# Reading a Helical Interface: A Minibinder on an IS110-like Transposase Domain

The target is the transposase IS110-like N-terminal domain-containing protein from Flavobacteriaceae.

Target sequence: MKIMETIGIDVSKVTLDVCIHSNQELATFENSNKGFAQLLKWGYRSSPHPKEHIFIAFEHTGLYSERLSEYLSERDIPHAMISGLEIKRSLGIARGKDDRIDASKIALYA

Starting binder sequence: SHFRIFLDFLNEMLRPFNESEGDEEKGEKPLEEALKRFEERLKAAGVSEEDAREGAANARDFGEELYARLQ

Computed backbone of the complex, before any changes:
């Protein structure tokens, strides 16, 4: 897979805050099937890159992110859910905690 | 707030090198360049030098794992 664009999504209970990396465009959609469809339409239209070169990434926040992941998987759209702990460790915020096993640092759907 | 710094890192490490690359003498990987910029952005955002270095080391491990899964 050749990735030219990353769309990042901040998933909350009610909303999705979306950023297209290449042009820093921002938008907000509902965290619902309707919002997912609007997000994809907007994201593919706004990015200068072809749909097949776009990757979607967001934090794994449990139920609120899993619905989005299922929607994307049903449509074979490449994405990853990244654990919040891994993000915090990479940002230098979280230290030495040991949920013992962070084997599921990334849920990748490619 | 810092989530965007992480997203910038992801994009830069995942972006294929498909343009002019005659300048790549050592074959520096997109991951190494992305990590350098990531650490600099963390420091610019107020993260201590020590924490930014450790954060970048963790990001390297994450990026290497992601590359392996994408292959």

Every structure and every outcome described here is computed by a model, not measured in an experiment.

## The helix 4 tail and the middle of helix 1

Problem: The starting design is the first running best. Near the end of its helix 4, Arg69 hydrogen-bonds to the backbone of the target's Ile106 and rests against that residue. The mutation is Arg69Gln. Is the mutant predicted to outperform the running best at binding?

Solution: No, the two are predicted to perform alike, so Arg69 stays. Gln69 gives up the Ile106 contacts and sits against the target's Leu108 instead. Gln is still polar and fairly long, which may be why the exchange costs little.

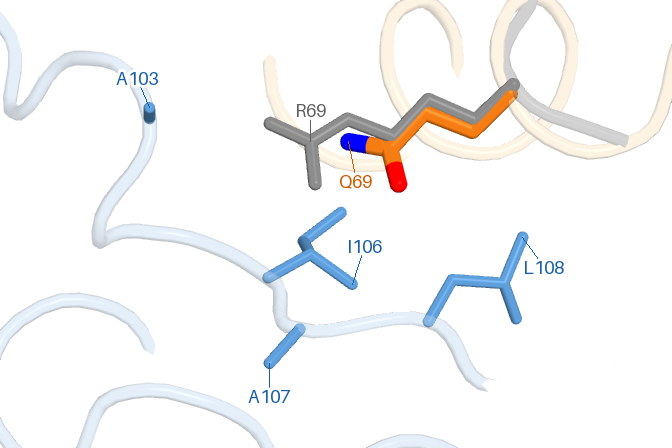
Close-up of Arg69Gln with the target's Ala103, Ile106, Ala107 and Leu108; the old side chain is gray, the new one orange and the target's residues blue. The close-ups each come from a single predicted structure, whose polar contacts are dashed; only those that persist from model to model count as bonds in the text.

Problem: Asn11, in the middle of the binder's helix 1, hydrogen-bonds to the target's Thr6 and His21 and touches both. The mutation Asn11Ala removes most of that side chain. Would it be a predicted gain or loss for binding to the target?

Solution: A gain, and a large one by prediction; Asn11Ala is carried forward. Ala11 still touches Thr6 and His21, though it cannot hydrogen-bond through its side chain. Perhaps a small nonpolar residue suits this spot better than a polar one that must be satisfied. Arg4 of the binder also gains contact with the target's Cys19.

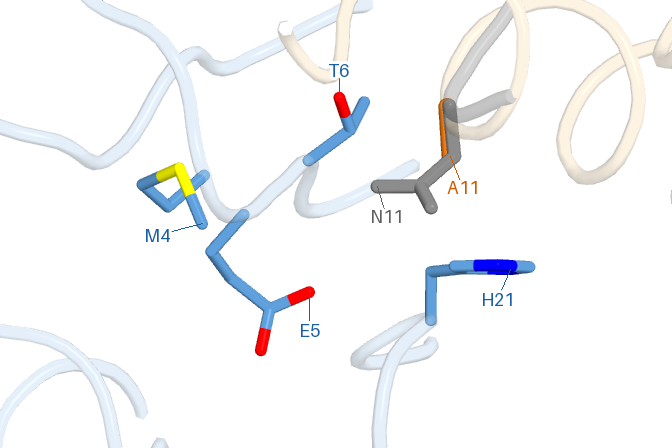
Close-up of Asn11Ala with the target's Met4, Glu5, Thr6 and His21.

## Helix 4 along the target's Arg89 and Glu86

Problem: The running best now has Ala11. At the start of helix 4, its Asp51 only grazes the target's Gly92. The mutation Asp51Asn removes a negative charge while keeping the size. Would it help or hurt the predicted interaction with the target?

Solution: Neither, really; the prediction is about even, and Asp51 stays. Asn51 rests a little more firmly on Gly92. Glycine has no side chain to reward a change of charge, which fits the flat result.

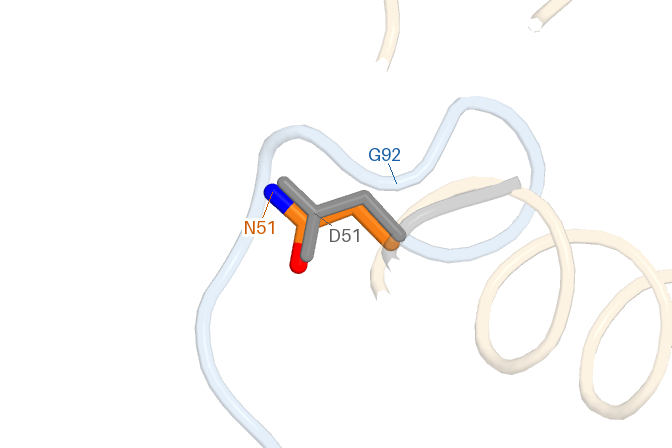
Close-up of Asp51Asn with the target's Gly92.

Problem: Asn58, in helix 4, hydrogen-bonds to the target's Arg89, both at its backbone and at its side chain, and lies against it. The mutation is Asn58Phe. Is the binder predicted to bind better with it?

Solution: No, much worse by prediction, and Asn58 stays. The model does not place this mutant reliably on the target, so its new contacts cannot be read. A likely reason is that Phe is bulkier and its side chain cannot form the hydrogen bonds that Asn58 makes.

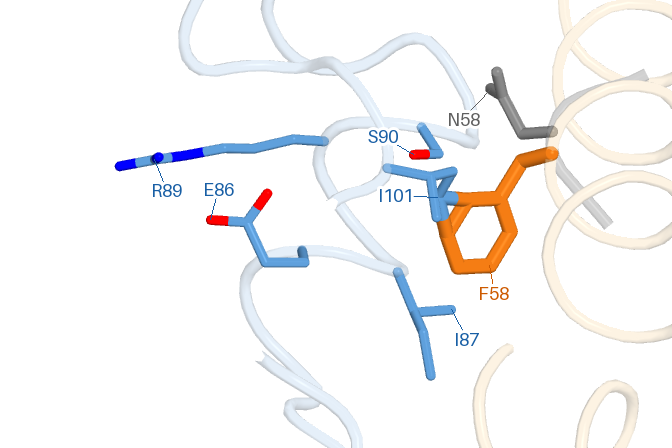
Close-up of Asn58Phe with the target's Glu86, Ile87, Arg89, Ser90 and Ile101.

Problem: One turn further along helix 4, Phe62 covers the target's Ile82, Glu86 and Ile106. The mutation is Phe62Glu. If we are deciding which designs to keep, should this mutant be expected to bind worse than the running best?

Solution: Yes, far worse, according to the prediction, so Phe62 stays. Glu62 keeps contact only with Glu86, which carries the same negative charge, and loses both isoleucines. Repulsion and the lost nonpolar cover probably both count. Phe3, Leu7 and Leu10 of the binder pick up new contacts with the target's Phe58, Ala57 and Ile82, which do not rescue the mutant.

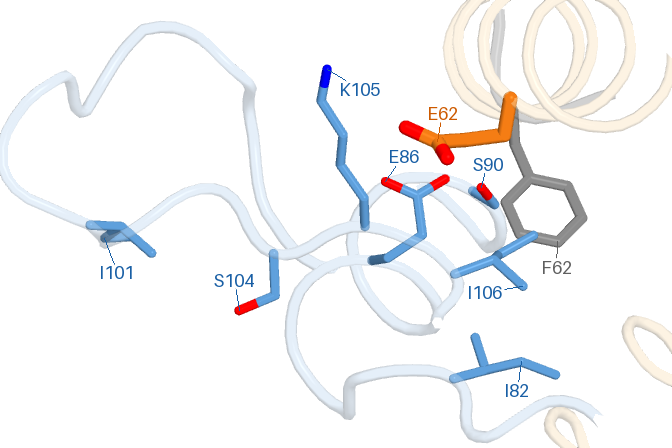
Close-up of Phe62Glu with the target's Ile82, Glu86, Ser90, Ile101, Ser104, Lys105 and Ile106.

## Helix 3 and the length of helix 1

Problem: Phe38, in the binder's helix 3, sits against the target's Ser90 and Leu91. The mutation is Phe38Asn. Hypothetically, would it make the binder worse or better at binding the target?

Solution: Worse, the model predicts, so Phe38 stays. Asn38 holds no lasting contact with the target. Small and polar, it probably cannot replace the nonpolar surface that Phe offers Leu91. Contacts also shift in helix 1, with some gained and some lost, so the local change may not be the whole story.

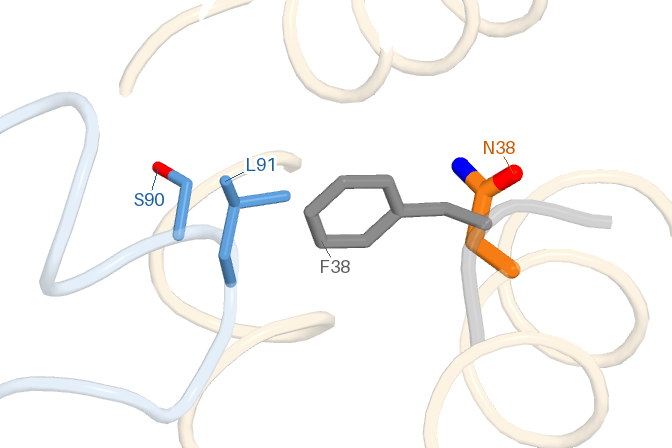
Close-up of Phe38Asn with the target's Ser90 and Leu91.

Problem: Asp8, in helix 1, hydrogen-bonds to the target's His21 and touches it. The mutation Asp8Thr swaps a charged side chain for a smaller, neutral one. Is the mutant predicted to outperform the running best?

Solution: No, they are predicted to perform alike, and Asp8 stays. Thr8 makes only slight contact with His21. The hydrogen bond it replaces therefore seems to contribute little to the predicted binding.

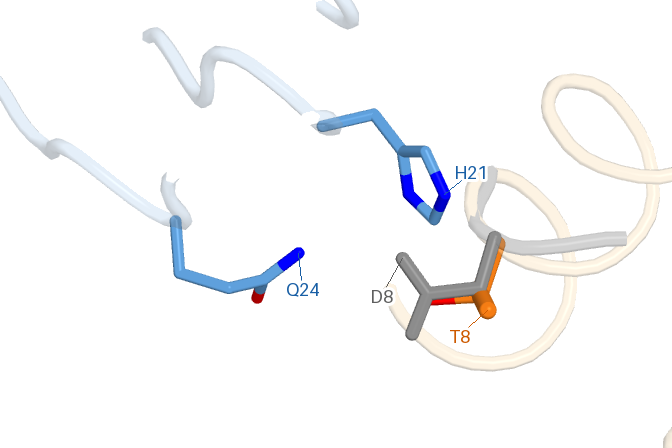
Close-up of Asp8Thr with the target's His21 and Gln24.

Problem: Glu54, in helix 4, makes only passing contact with the target's Gly96. The mutation is Glu54Asn. Would that be a predicted gain or loss for binding?

Solution: Neither one; the prediction is about level, and Glu54 stays. Asn54 brushes the target's Arg89 instead, and Phe3 of the binder gains contact with Ile9. A residue with so little to hold on to probably has little to lose.

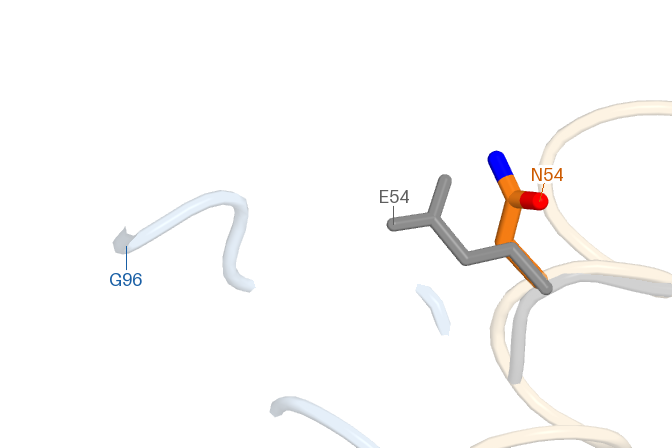
Close-up of Glu54Asn with the target's Gly96.

Problem: Leu14, near the end of helix 1, lies against the target's Ile3 and Phe55. The mutation is Leu14Asp. Would it help or hurt the predicted interaction?

Solution: Hurt, and severely, by prediction; Leu14 stays. Asp14 scarcely meets Ile3 and loses Phe55. A charged side chain is a poor partner for these two nonpolar residues, which likely accounts for much of the loss. A new backbone-to-backbone hydrogen bond between Leu70 and the target's Met1 does not offset it.

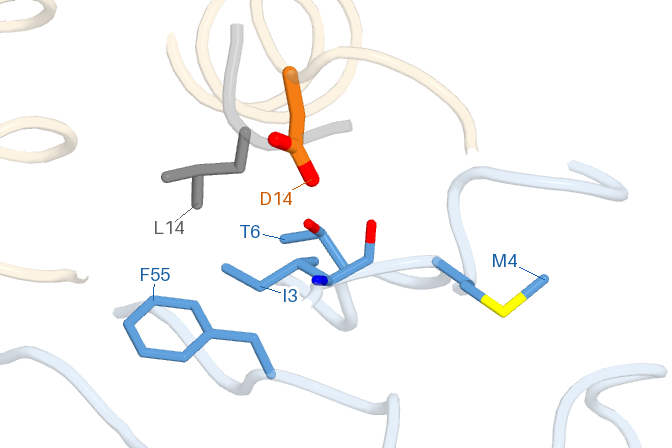
Close-up of Leu14Asp with the target's Ile3, Met4, Thr6 and Phe55.

## Back to the helix 4 tail, then up helix 1

Problem: In the running best, Arg69 hydrogen-bonds to the backbone of the target's Ala103 and Ile106 and touches Ala103 and Leu108. This time the mutation is Arg69Val. Is the binder predicted to bind better with it?

Solution: No, worse by prediction, so Arg69 stays. Val69 keeps only Leu108, even as Glu65 gains a salt bridge with the target's Lys105. Gln69 also kept only Leu108 yet came out level, so the lost contacts alone do not explain this. Val's lack of polarity may matter, but the two mutations were tried in different backgrounds.

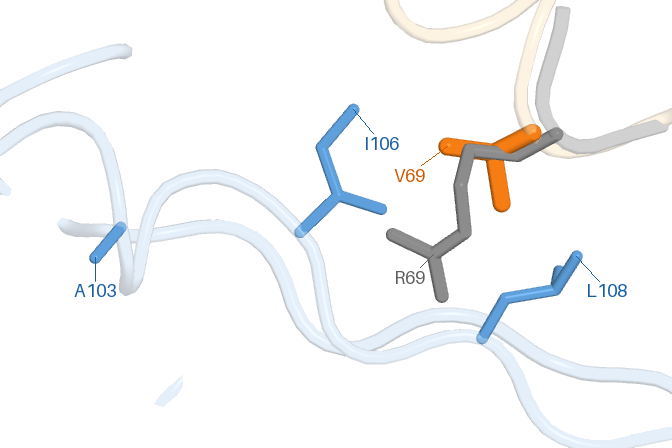
Close-up of Arg69Val with the target's Ala103, Ile106 and Leu108.

Problem: Leu7, in helix 1, rests on the target's Gly8. The mutation Leu7Val keeps the side chain nonpolar but makes it smaller. If we are choosing designs to keep, should this mutant be expected to bind worse than the running best?

Solution: No, it is predicted to bind better, and Leu7Val joins Asn11Ala in the running best. Val7 touches both Gly8 and the target's Cys19. The smaller side chain may simply fit better here. Neighbors shift too: Phe3 gains Gly8 and Ile9 but loses Ile87, Ile5 gains Leu91, and Ala11 loses Thr6.

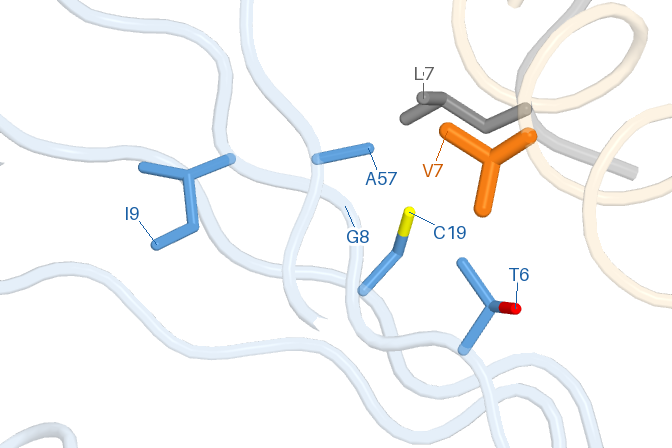
Close-up of Leu7Val with the target's Thr6, Gly8, Ile9, Cys19 and Ala57.

Problem: The running best now carries Val7 and Ala11. At the start of helix 1, His2 sits against the target's Leu91. The mutation is His2Phe. Hypothetically, would it make this binder worse or better at binding?

Solution: Worse, by a wide margin in the prediction, so His2 stays. Phe2 actually touches more, reaching both Leu91 and Ile93, while Ile5 loses its contact with Leu91. These contacts do not explain so large a drop.

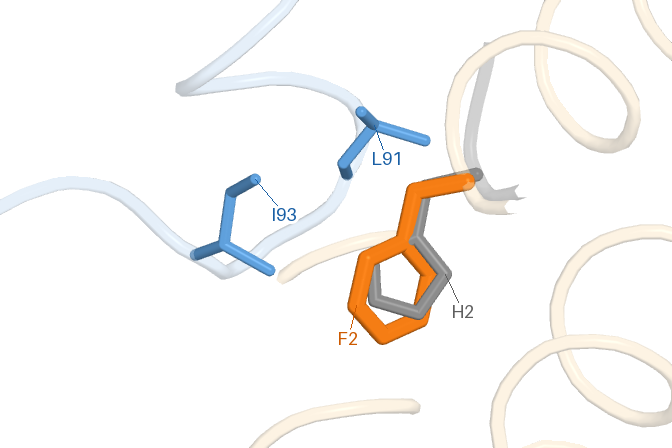
Close-up of His2Phe with the target's Leu91 and Ile93.

## Aromatic residues and their neighbors

Problem: Phe62Glu returns, now with Val7 in the background. Phe62 again covers the target's Ile82, Glu86 and Ile106. Is the mutant predicted to outperform the running best this time?

Solution: No, it is predicted to underperform by a large margin, and Phe62 stays. Glu62 now touches Glu86, Lys105 and Ile106, yet it still faces the like charge of Glu86 and loses Ile82. Nearby Lys105, with its opposite charge, does not appear to compensate.

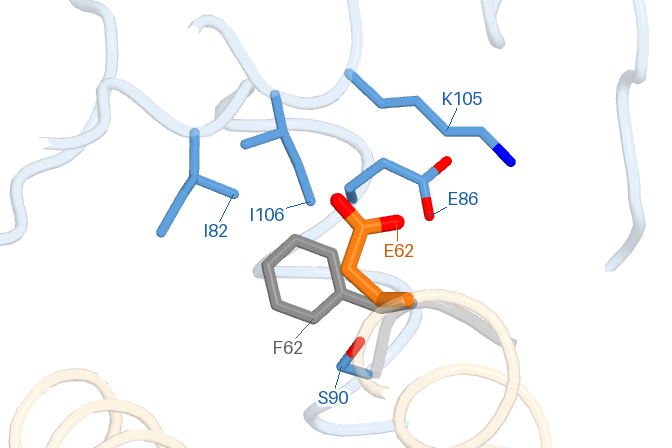
Close-up of Phe62Glu in the newer background with the target's Ile82, Glu86, Ser90, Lys105 and Ile106.

Problem: Phe6, in helix 1, touches the target's Ile82, Ile87 and Ser90. The mutation Phe6Trp keeps an aromatic side chain but enlarges it. Would this be a predicted gain or loss for binding?

Solution: A loss, by prediction, so Phe6 stays. Trp6 keeps both isoleucines and trades Ser90 for Leu91, while Ile5 loses Leu91 and Leu10 gains Thr6. The extra bulk may crowd its neighbors, though the contacts do not prove it.

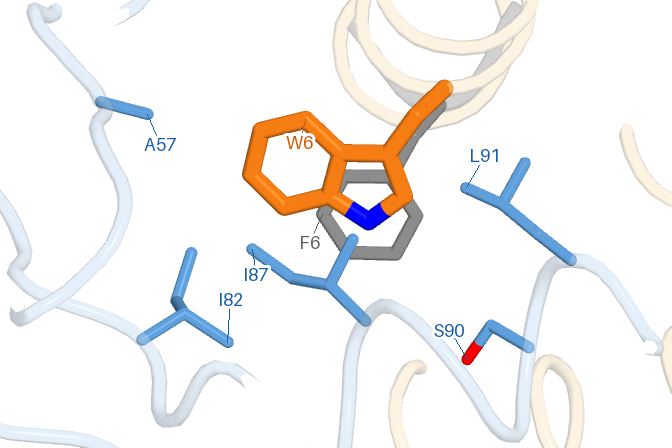
Close-up of Phe6Trp with the target's Ala57, Ile82, Ile87, Ser90 and Leu91.

Problem: Glu65, in helix 4, lies against the target's Ile106. The mutation Glu65Gln removes its charge at nearly the same size. Would it help or hurt the predicted interaction?

Solution: Neither, really; the mutant is predicted to be about equal, and Glu65 stays. Gln65 has only faint contact with Asp102, Lys105 and Ile106. The charge at this position seems to matter little.

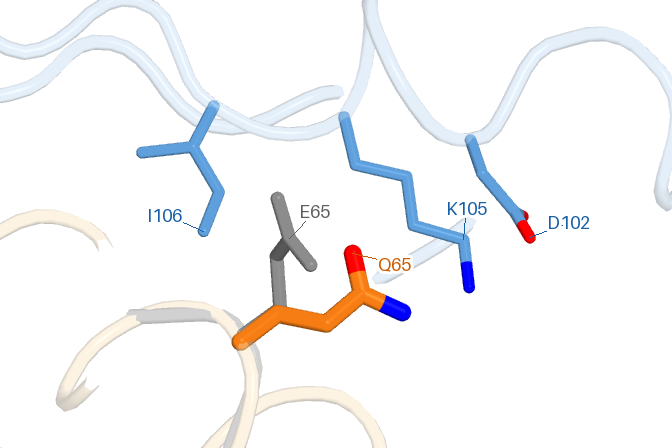
Close-up of Glu65Gln with the target's Asp102, Lys105 and Ile106.

Problem: Phe3, in helix 1, touches the target's Gly8, Ile9 and Asp10. The mutation Phe3Arg brings a positive charge close to acidic residues. Is the binder predicted to bind better with it?

Solution: No, far worse by prediction, and Phe3 stays. Arg3 does form salt bridges with the target's Asp10 and Glu59, but it loses Gly8 and Ile9. The gain in charge pairing probably does not repay the lost aromatic, nonpolar surface.

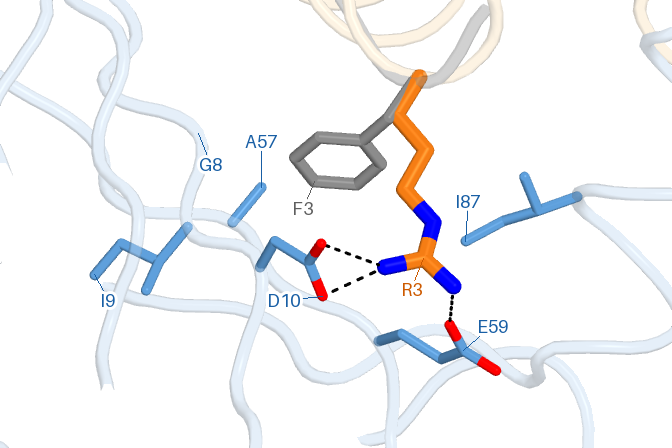
Close-up of Phe3Arg with the target's Gly8, Ile9, Asp10, Ala57, Glu59 and Ile87.

## The rim and the far end of helix 4

Problem: In the current running best, Asp51 forms a salt bridge with the target's Arg95. The mutation is Asp51Tyr. If we are sorting designs to keep, should this mutant be expected to bind worse?

Solution: No, about the same as the running best, the model predicts, so Asp51 stays. Tyr51 hydrogen-bonds to Arg95 and lies against it, while Glu50 gains a salt bridge with the same residue. One way of engaging Arg95 seems to stand in for another.

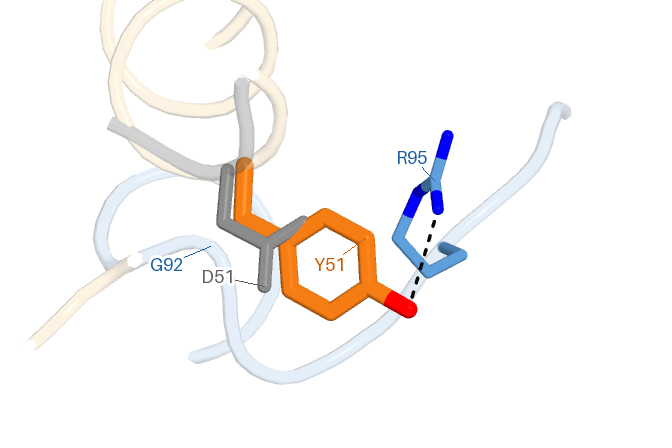
Close-up of Asp51Tyr with the target's Gly92 and Arg95.

Problem: Leu70, close to the binder's last residue, sits against the target's Leu108. The mutation is Leu70Glu. Hypothetically, would it make the binder worse or better at binding?

Solution: Worse, by prediction, so Leu70 stays. Glu70 holds no stable contact with the target, as expected of a charged side chain beside a leucine. Leu66 moves onto Leu108, but Ile5 and Glu65 lose their contacts with Leu91 and Ile106.

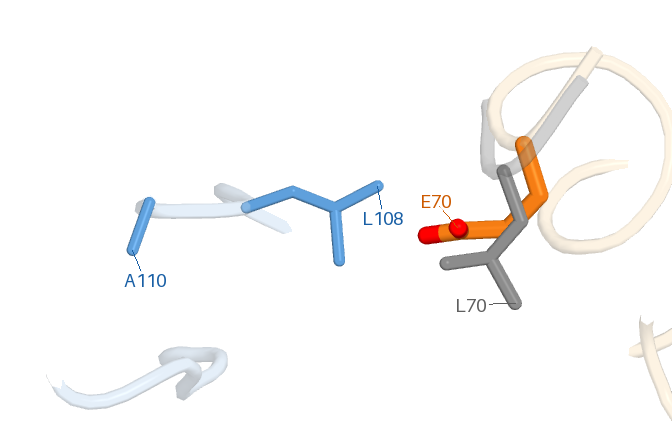
Close-up of Leu70Glu with the target's Leu108 and Ala110.

Problem: Phe6 comes up again, still touching the target's Ile82, Ile87 and Ser90. The mutation is now Phe6Asn. Is the mutant predicted to outperform the running best?

Solution: No, it is predicted to underperform badly, and Phe6 stays. The model gives no dependable placement for this mutant, so there are no new contacts to interpret. Asn is smaller and polar, a likely poor match for two isoleucines.

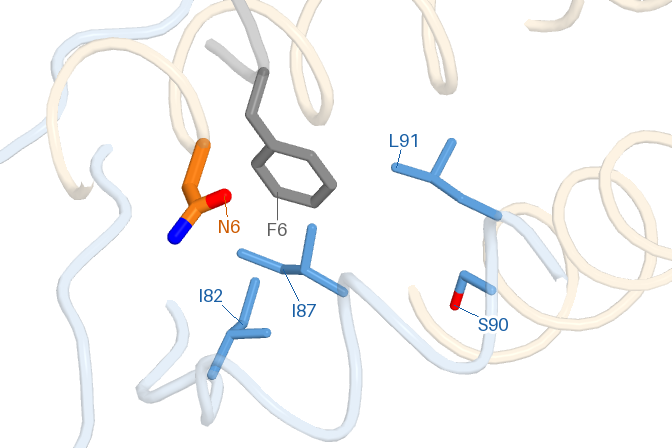
Close-up of Phe6Asn with the target's Ile82, Ile87, Ser90 and Leu91.

The overall best is therefore the design with Asn11Ala and Leu7Val, predicted to bind far better than the starting design.

Final binder sequence: SHFRIFVDFLAEMLRPFNESEGDEEKGEKPLEEALKRFEERLKAAGVSEEDAREGAANARDFGEELYARLQ

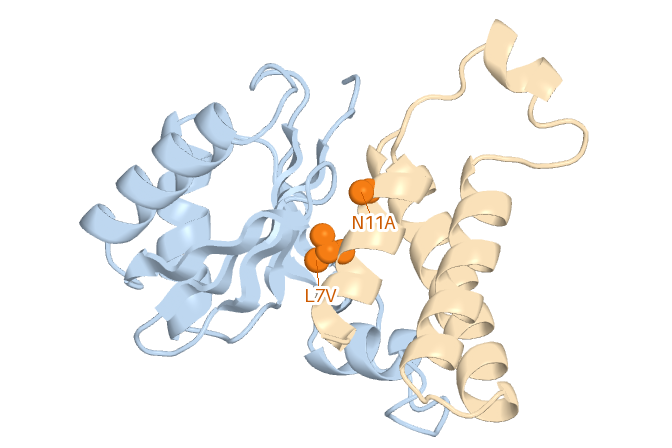
The whole final complex, with the target pale blue, the binder pale orange and the side chains that differ from the start shown as orange spheres.

## What this target wants from a binder

The predictions favor a nonpolar core held by aromatic residues. Phe3, Phe6 and Phe62 cover the target's strand residues and the helix around Ile82 and Ile87, and Phe38 covers Leu91. Each polar or charged replacement tried at these positions is predicted to lose. Phe6 also does worse as Trp, so size matters there as well. Leu14 and Leu70 call for nonpolar side chains against Ile3, Phe55 and Leu108; an acidic residue is predicted to hurt at either.

In the middle of helix 1, small nonpolar residues are favored: Ala11 beside His21, and Val7 against Gly8 and Cys19. Asn58 is the polar exception, best left free to hydrogen-bond with Arg89, at least compared with Phe. Position 69 tolerates Gln but not Val, which hints at a preference for polarity, although the backgrounds differed. His2 is best kept over Phe, for reasons the contacts do not reveal.

Positions 8, 51, 54 and 65 look forgiving to the changes tried. What the predictions advise against is placing charge on the nonpolar core, especially a negative one near Glu86, or trusting a new salt bridge to pay for a lost aromatic residue.